# Pairing with an open sheet: a minibinder for a glycosyl hydrolase domain

How do you cover a greasy protein surface that has charges scattered around it? Our target, a glycosyl hydrolase family 32 C-terminal domain-containing protein from Emticicia, poses that problem. Its strands display aromatic and aliphatic side chains beside acids and bases, which are costly to bury without partners.

Here is the target: MEGLSLEGDNGMTWRNESVPYVIEIAFESDGASDLGVKVLLKSNTNQEAIVGYNFGNEQLYLNTINAGKTNLPDALGLFTTPLKVLRGRVKLYVFVQKNLIEVFANDGEGFLSSQVFPEENSFDWQIFTVGKASVGQLGVYELRK

And here is our starting binder, of 69 residues: MKYIVLIIDEDDEILEADGIYDDEQKAEDAAEEFAKDPEYARINPEDLTVAIELDGNIIYLVVYELVEV

Backbone model:
């Protein structure tokens, strides 16, 4: 899927029931303050893991605060790393598996990882922007040995 | 085509994704280079893309093809 223009939340939800999988998504901002994906969504829950980029503070972020429940201290949280981007372009590969999210941004210039503890059947994901952006490349991949 | 290098334990549990590459040879080279990392000097490098001993455990570096769905 290419050439999708977004301005704010459009309500589209995708679903992939087979883990692990990879989301590939390339954004170009046209004034957006934030953009990314939310994964591990499940109907009738507030569960989410958010992978995004904030243009104001120039941080790639992985927010797993609501990505399930665990007794392990500090396992879930807001993880950030600096990432400089050119021409408002952010390309993400998001690796989603049962208890792990990993994010590769801009050909490896940014990397974040977090454990996650989702409920069963947490198969939904969404694209989000805060402000206007376009999606130039969108792919969802499964692994084959 | 796209490829991902995974680090997997003896029980086939995925420990880490090491990188995504647009060429199979690049992915294989990356897995091989990982096995030569000085931090793994105590690891037997004989089978660099299959098994590495780390802290008394065996881990595997495996290249998977990413297939669009």
């Amino acid at each position: 899927m290419e050439g999708l223009s977004l301005e704010g939340d459009n309500g589209m939800t995708w679903r992939n029931e087979s883990v692990p999988y990879v989301i590939e998504i390339a954004f170009e901002s046209d004034g957006a303050s934030d953009l990314g994906v939310k994964v591990l969504l499940k109907s009738n829950t507030n569960q989410e893991a958010i992978v995004g980029y904030n243009f104001g503070n120039e941080q790639l972020y992985l927010n797993t605060i609501n990505a399930g429940k665990t007794n392990l201290p500090d396992a879930l949280g807001l993880f950030t790393t600096p990432l400089k981007v050119l021409r408002g372009r952010v390309k993400l590969y998001v690796f989603v598996q049962k208890n792990l999210i990993e994010v590769f941004a801009n050909d490896g210039e940014g990397f974040l990882s977090s454990q996650v503890f989702p409920e069963e059947n947490s198969f939904d994901w969404q694209i989000f922007t805060v402000g206007k952006a376009s999606v130039g490349q969108l792919g969802v991949y499964e692994l084959r040995k | 085509m796209k490829y991902i290098v995974l680090i997997i334990d003896e029980d086939d549990e995925i420990l880490e994704a090491d990188g995504i590459y647009d060429d199979e040879q690049k992915a294989e080279d990356a897995a091989e280079e990982f096995a030569k990392d000085p931090e793994y000097a105590r690891i037997n490098p004989e089978d660099l893309t299959v098994a590495i001993e780390l802290d008394g455990n065996i881990i595997y570096l495996v290249v998977y093809e990413l297939v669009e769905v």

Every structure and binding outcome we discuss is computed, not measured. Each variant makes a few swaps in the template, meaning the best binder so far, and is compared with it.

## 1. K2A, A17D and E65K

Binder K2 forms a salt bridge with target E24 and lies against Y93 and Y141. A17 touches target F95, F104 and E102, while E65 pairs with target R144.

As a result of these swaps, predicted affinity decreases. A2 loses its salt bridge, as does K65, and D17 puts a negative charge beside target E102. Poorer charge matching is a plausible cause.

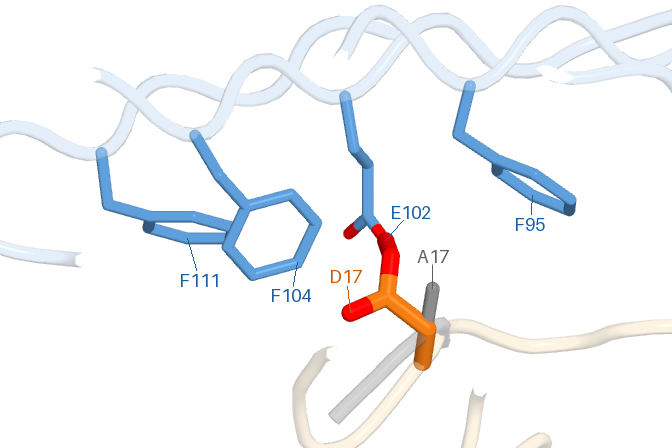
A17D near target F95, E102 and F104, with the old side chain gray, the new one orange and target residues blue. The close-ups each come from a single predicted structure, whose polar contacts are dashed; a bond that most other predictions lack is treated as absent in the text.

## 2. D18S, Y64F and E65K

Binder D18 grazes target F104, Y64 rests on target L143, R144 and K145, and E65 pairs with R144.

Versus the template, this variant is predicted to bind about equally well, and we keep the template. F64 preserves the packing, and K65 retains the backbone hydrogen bond to R144, suggesting that this salt bridge is dispensable.

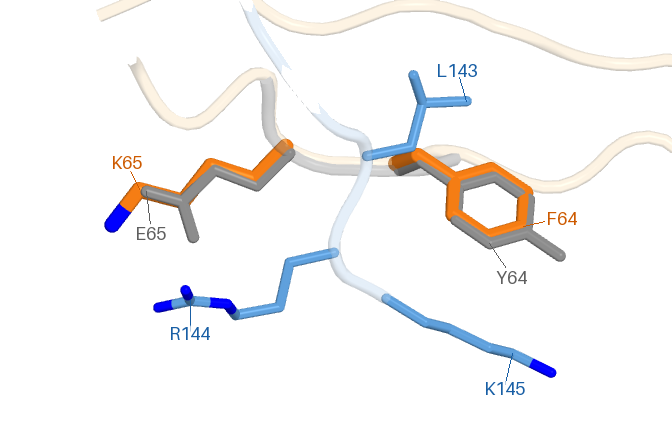
Y64F and E65K beside target L143, R144 and K145.

## 3. I4D and L66H

Binder I4, in strand 1, contacts target F95 and L143. L66, in strand 4, contacts target V22, Y141 and L143.

Following these swaps, the binder is expected to bind far more weakly. No reliable complex emerges, probably because hydrophobic surface now faces polar groups.

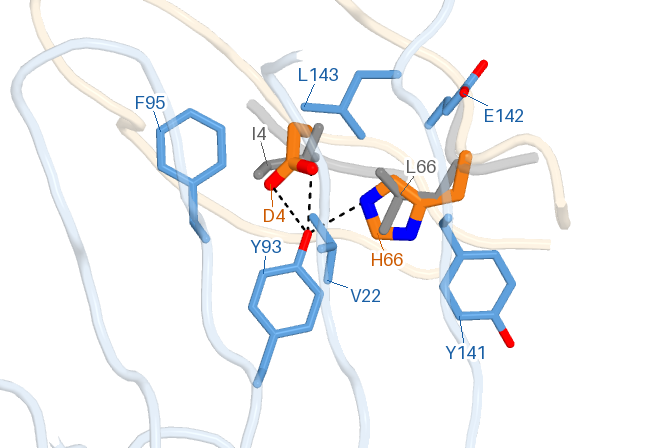
L66H and I4D among target V22, F95, Y141 and L143.

## 4. A17N and V67I

Binder A17, in strand 2, sits against target F95 and F104. V67 pairs its backbone with target E142 and touches R144.

Modelled binding with these swaps worsens. I67 keeps the same contacts, while N17 adds a hydrogen bond to target E102 but leaves F95. Perhaps that spot suits a smaller side chain.

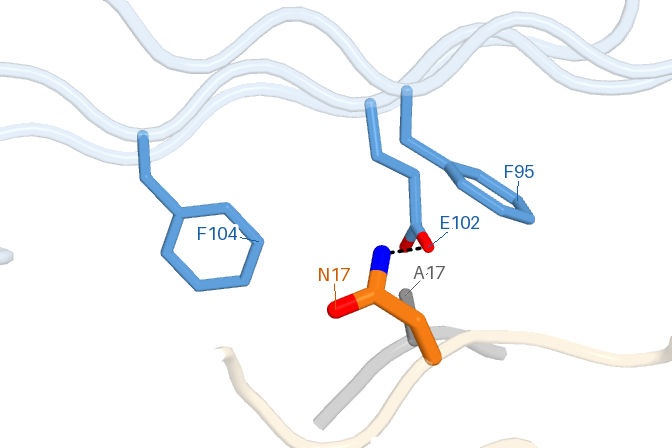
A17N beside target F95, E102 and F104.

## 5. E16I and E65F

Binder E16 only brushes target L100 and E102, and E65 pairs with target R144.

If we make these swaps, the binder is predicted to bind less strongly. I16 remains peripheral, and F65 keeps the backbone bond while leaning on target R144 and K145. The salt bridge goes, but variant 2 tolerates that, so the contacts offer no clear explanation.

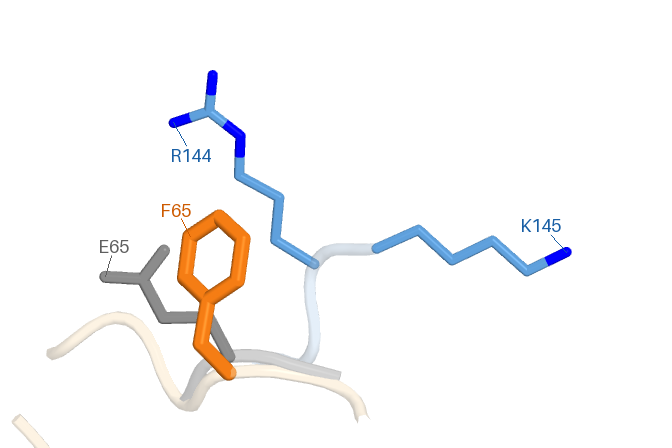
E65F beside target R144 and K145.

## 6. E16A and I20V

In strand 2, binder E16 skims target L100 and E102, while I20 lies on target Y93 and F104.

As a result of these swaps, computed affinity roughly holds, and the template stays. V20 still reaches Y93 but not F104, so a little trimming seems tolerable.

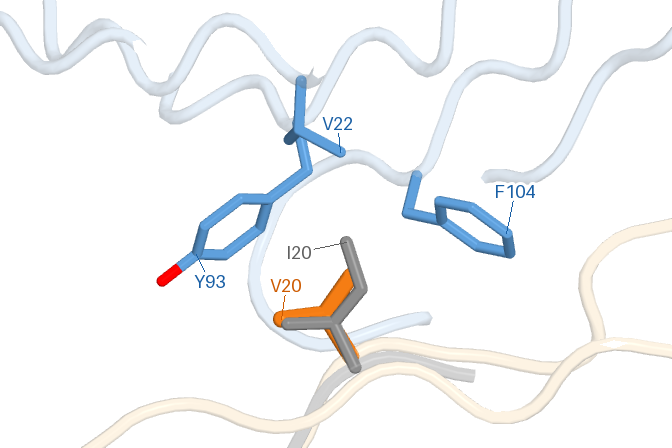
I20V near target V22, Y93 and F104.

## 7. V67N and E68W

In strand 4, binder V67 meets target E142 and R144, and E68 rests against target Y141.

Versus the template, this variant is predicted to be much the weaker binder. We get no dependable pose. Asparagine favors strands less than valine does, so backbone pairing may suffer, though tryptophan's bulk could also matter.

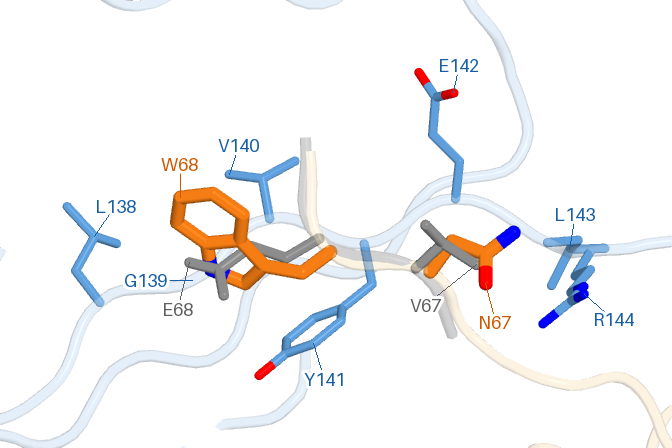
V67N and E68W along target Y141, E142 and R144.

## 8. E16Y, I20A and V67I

Binder E16 hardly reaches the target, I20 covers target Y93 and F104, and V67 meets target E142 and R144.

Following these swaps, the modelled binder binds far more weakly, and its placement is uncertain. Alanine may remove too much packing at position 20, but we cannot separate the swaps.

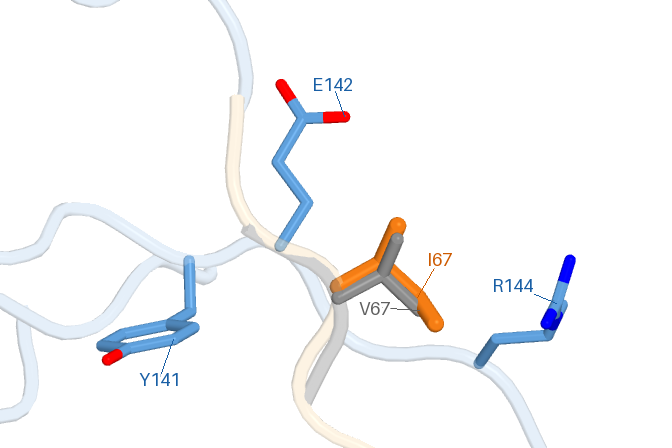
V67I beside target Y141, E142 and R144.

## 9. E16N, D18L and E68R

Binder E16 and D18 sit at the fringe, near target E102 and F104 respectively. E68 touches target Y141.

Predicted binding with these swaps improves, and this becomes our template. N16 hydrogen-bonds to E102, R68 keeps Y141 and bonds to the backbone of target L138, and L18 stays marginal. The new hydrogen bonds may help, as may removing acid near E102.

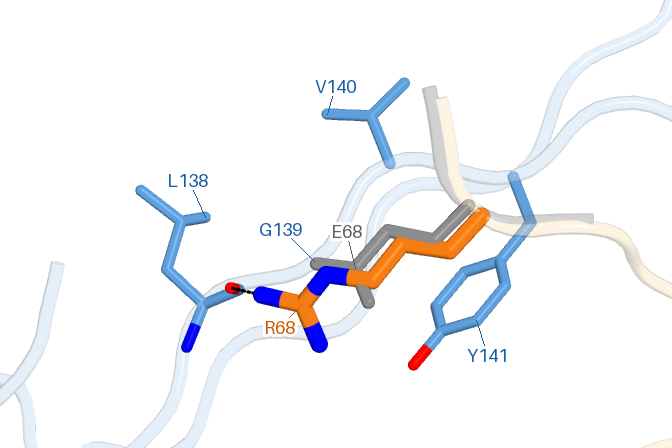
E68R beside target L138 and Y141.

## 10. E65D and L66Y

Binder E65 pairs with target R144, and L66 nestles among target V22, Y141 and L143.

If we make these swaps, the binder is expected to bind far less strongly. No trustworthy arrangement appears. Tyrosine may be too large here, and aspartate is a poor strand former.

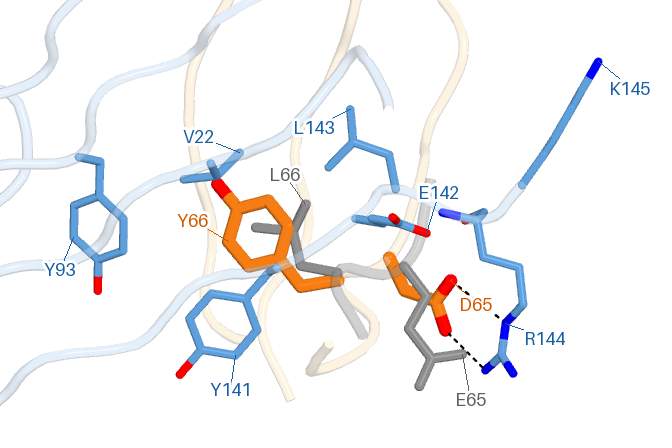
L66Y and E65D near target V22, Y141, L143 and R144.

## 11. F34L and E53D

Binder F34, in helix 1, and E53, in strand 3, make no consistent target contact.

As a result of these swaps, predicted affinity increases, and we carry both forward. Neither new residue engages the target. Elsewhere, binder D12 gains a salt bridge with target K145, I14 regains a backbone hydrogen bond to target Q97, and L6 leaves target F95. The effect may be indirect, through the binder's fold.

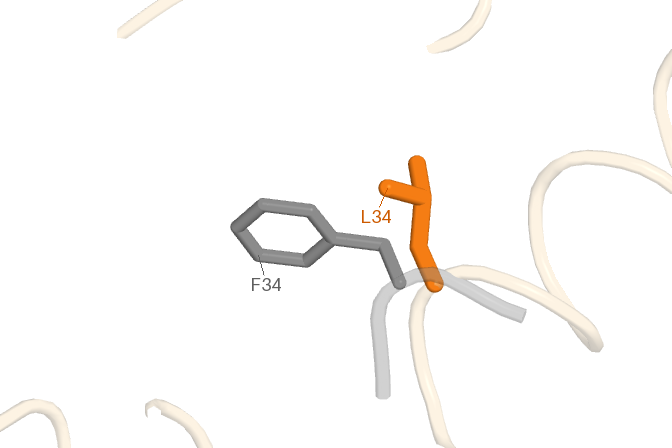
F34L, with no target residue close enough to draw.

## 12. I43D and L61F

Binder I43, in a loop, and L61, in strand 4, also lack lasting target contacts.

Versus the template, this variant is predicted to be the stronger binder, and it takes over. D43 and F61 stay off the interface too, so contacts do not explain the gain.

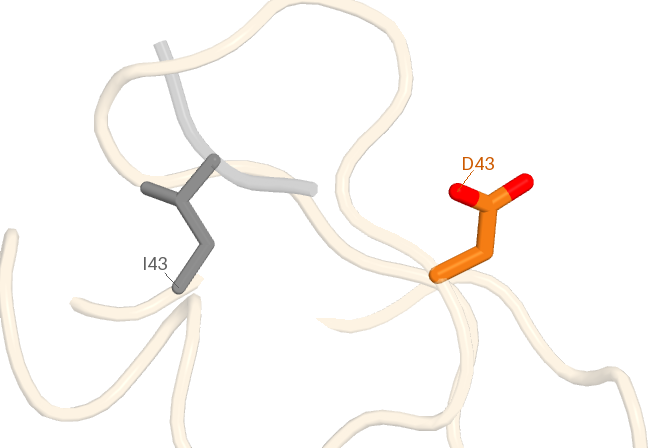
I43D, with the old binder laid onto the new pose and no target residue near enough to draw.

## 13. I14L and A17I

In strand 2, binder I14 touches target F95 and Q97, with a backbone hydrogen bond to Q97. A17 fits against target F95, E102 and F104.

Following these swaps, the binder is computed to bind far more weakly. L14 trades Q97 for target L100, I17 loses F104, and binder D12 loses its salt bridge. The altered shapes may displace the strand.

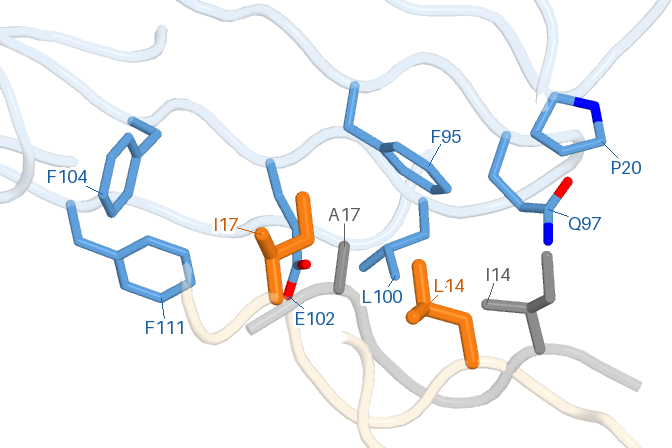
A17I and I14L among target F95, Q97, L100, E102 and F104.

## 14. K2E and I4P

Binder K2 pairs with target E24 and contacts Y93 and Y141. I4 spans target F95 and L143.

Predicted binding with these swaps worsens sharply. E2 keeps only Y93, and P4 only F95. Charge reversal removes a salt bridge, and proline probably distorts strand 1.

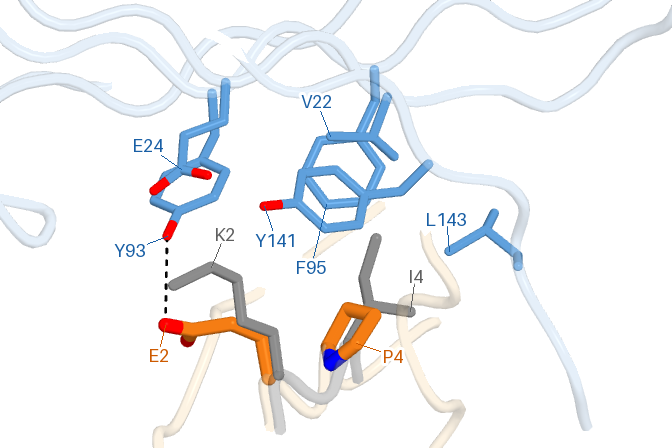
K2E and I4P near target E24, Y93, F95 and L143.

## 15. N16M, L18F and L66W

Binder N16 hydrogen-bonds to target E102, L18 grazes target F104, and L66 contacts target V22, Y141 and L143.

If we make these swaps, the binder is expected to bind much less strongly. M16 loses the hydrogen bond. W66 adds target Y93, while binder K2 loses its hydrogen bond to Y93 and its contact with Y141, which suggests crowding.

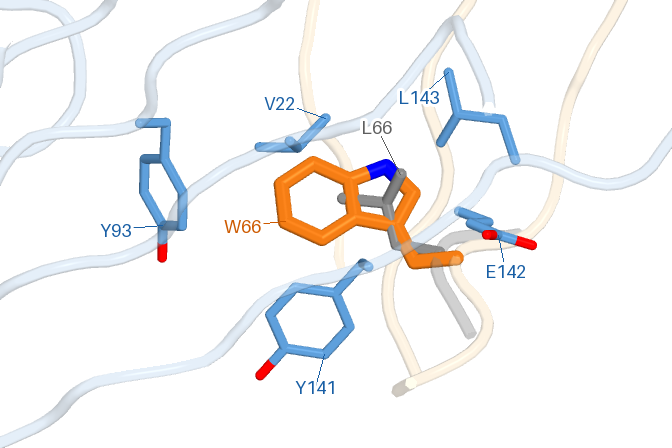
L66W among target V22, Y93, Y141 and L143.

## 16. I14Q and L18Q

Binder I14 holds target F95 and Q97, while L18 brushes target F104.

As a result of these swaps, modelled affinity decreases. Q14 moves to target L100, and binder L15 takes over F95 and Q97. Binder D12 and N16 lose their polar links, so strand 2 has probably shifted.

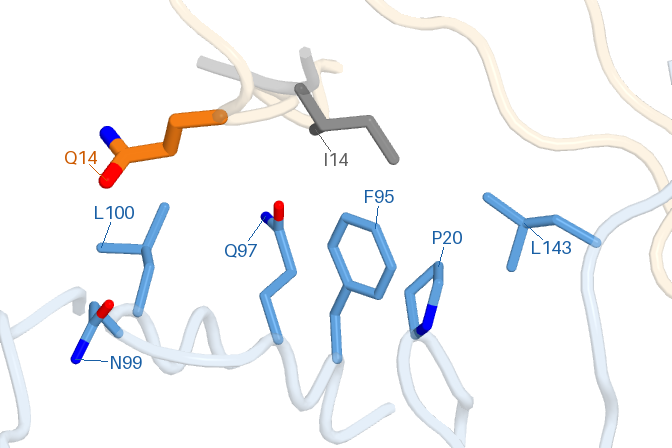
I14Q near target F95, Q97 and L100.

## What this target wants

Our best design is variant 12, carrying E16N, D18L, F34L, I43D, E53D, L61F and E68R. It is predicted to bind far better than the start, with a confidently modelled interface.

Here is its sequence: MKYIVLIIDEDDEILNALGIYDDEQKAEDAAEELAKDPEYARDNPEDLTVAIDLDGNIIYFVVYELVRV

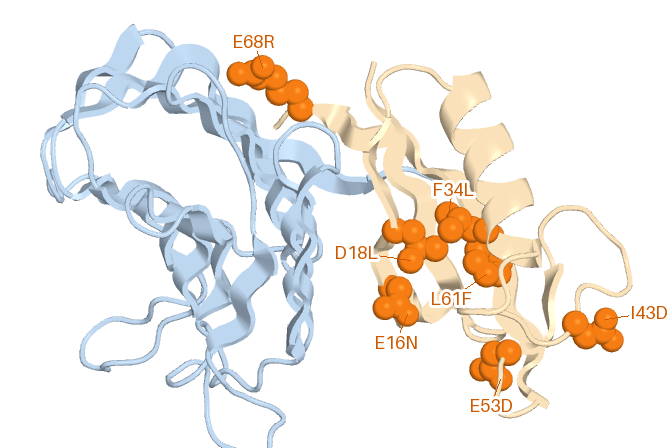
The final complex, with the target pale blue, the binder pale orange and side chains that differ from the start as orange spheres.

Because swaps always come in groups, our lessons about single positions are inferences. The predictions favor a binder strand whose backbone, at positions 65, 67 and 69, pairs with target R144, E142 and V140, with an aromatic residue at 64. They favor aliphatic side chains at binder 4, 6, 14, 20 and 66, and a small alanine at 17, covering target V22, Y93, F95, F104, Y141 and L143.

Around that patch, they favor polar partners: binder K2 for target E24, D12 for K145, N16 for E102, and R68 for the L138 backbone. They argue against rings at binder 66, larger residues at 17, replacing isoleucine at 14, acids facing target E24 or E102, and aspartate or proline in the hydrophobic seat at binder position 4.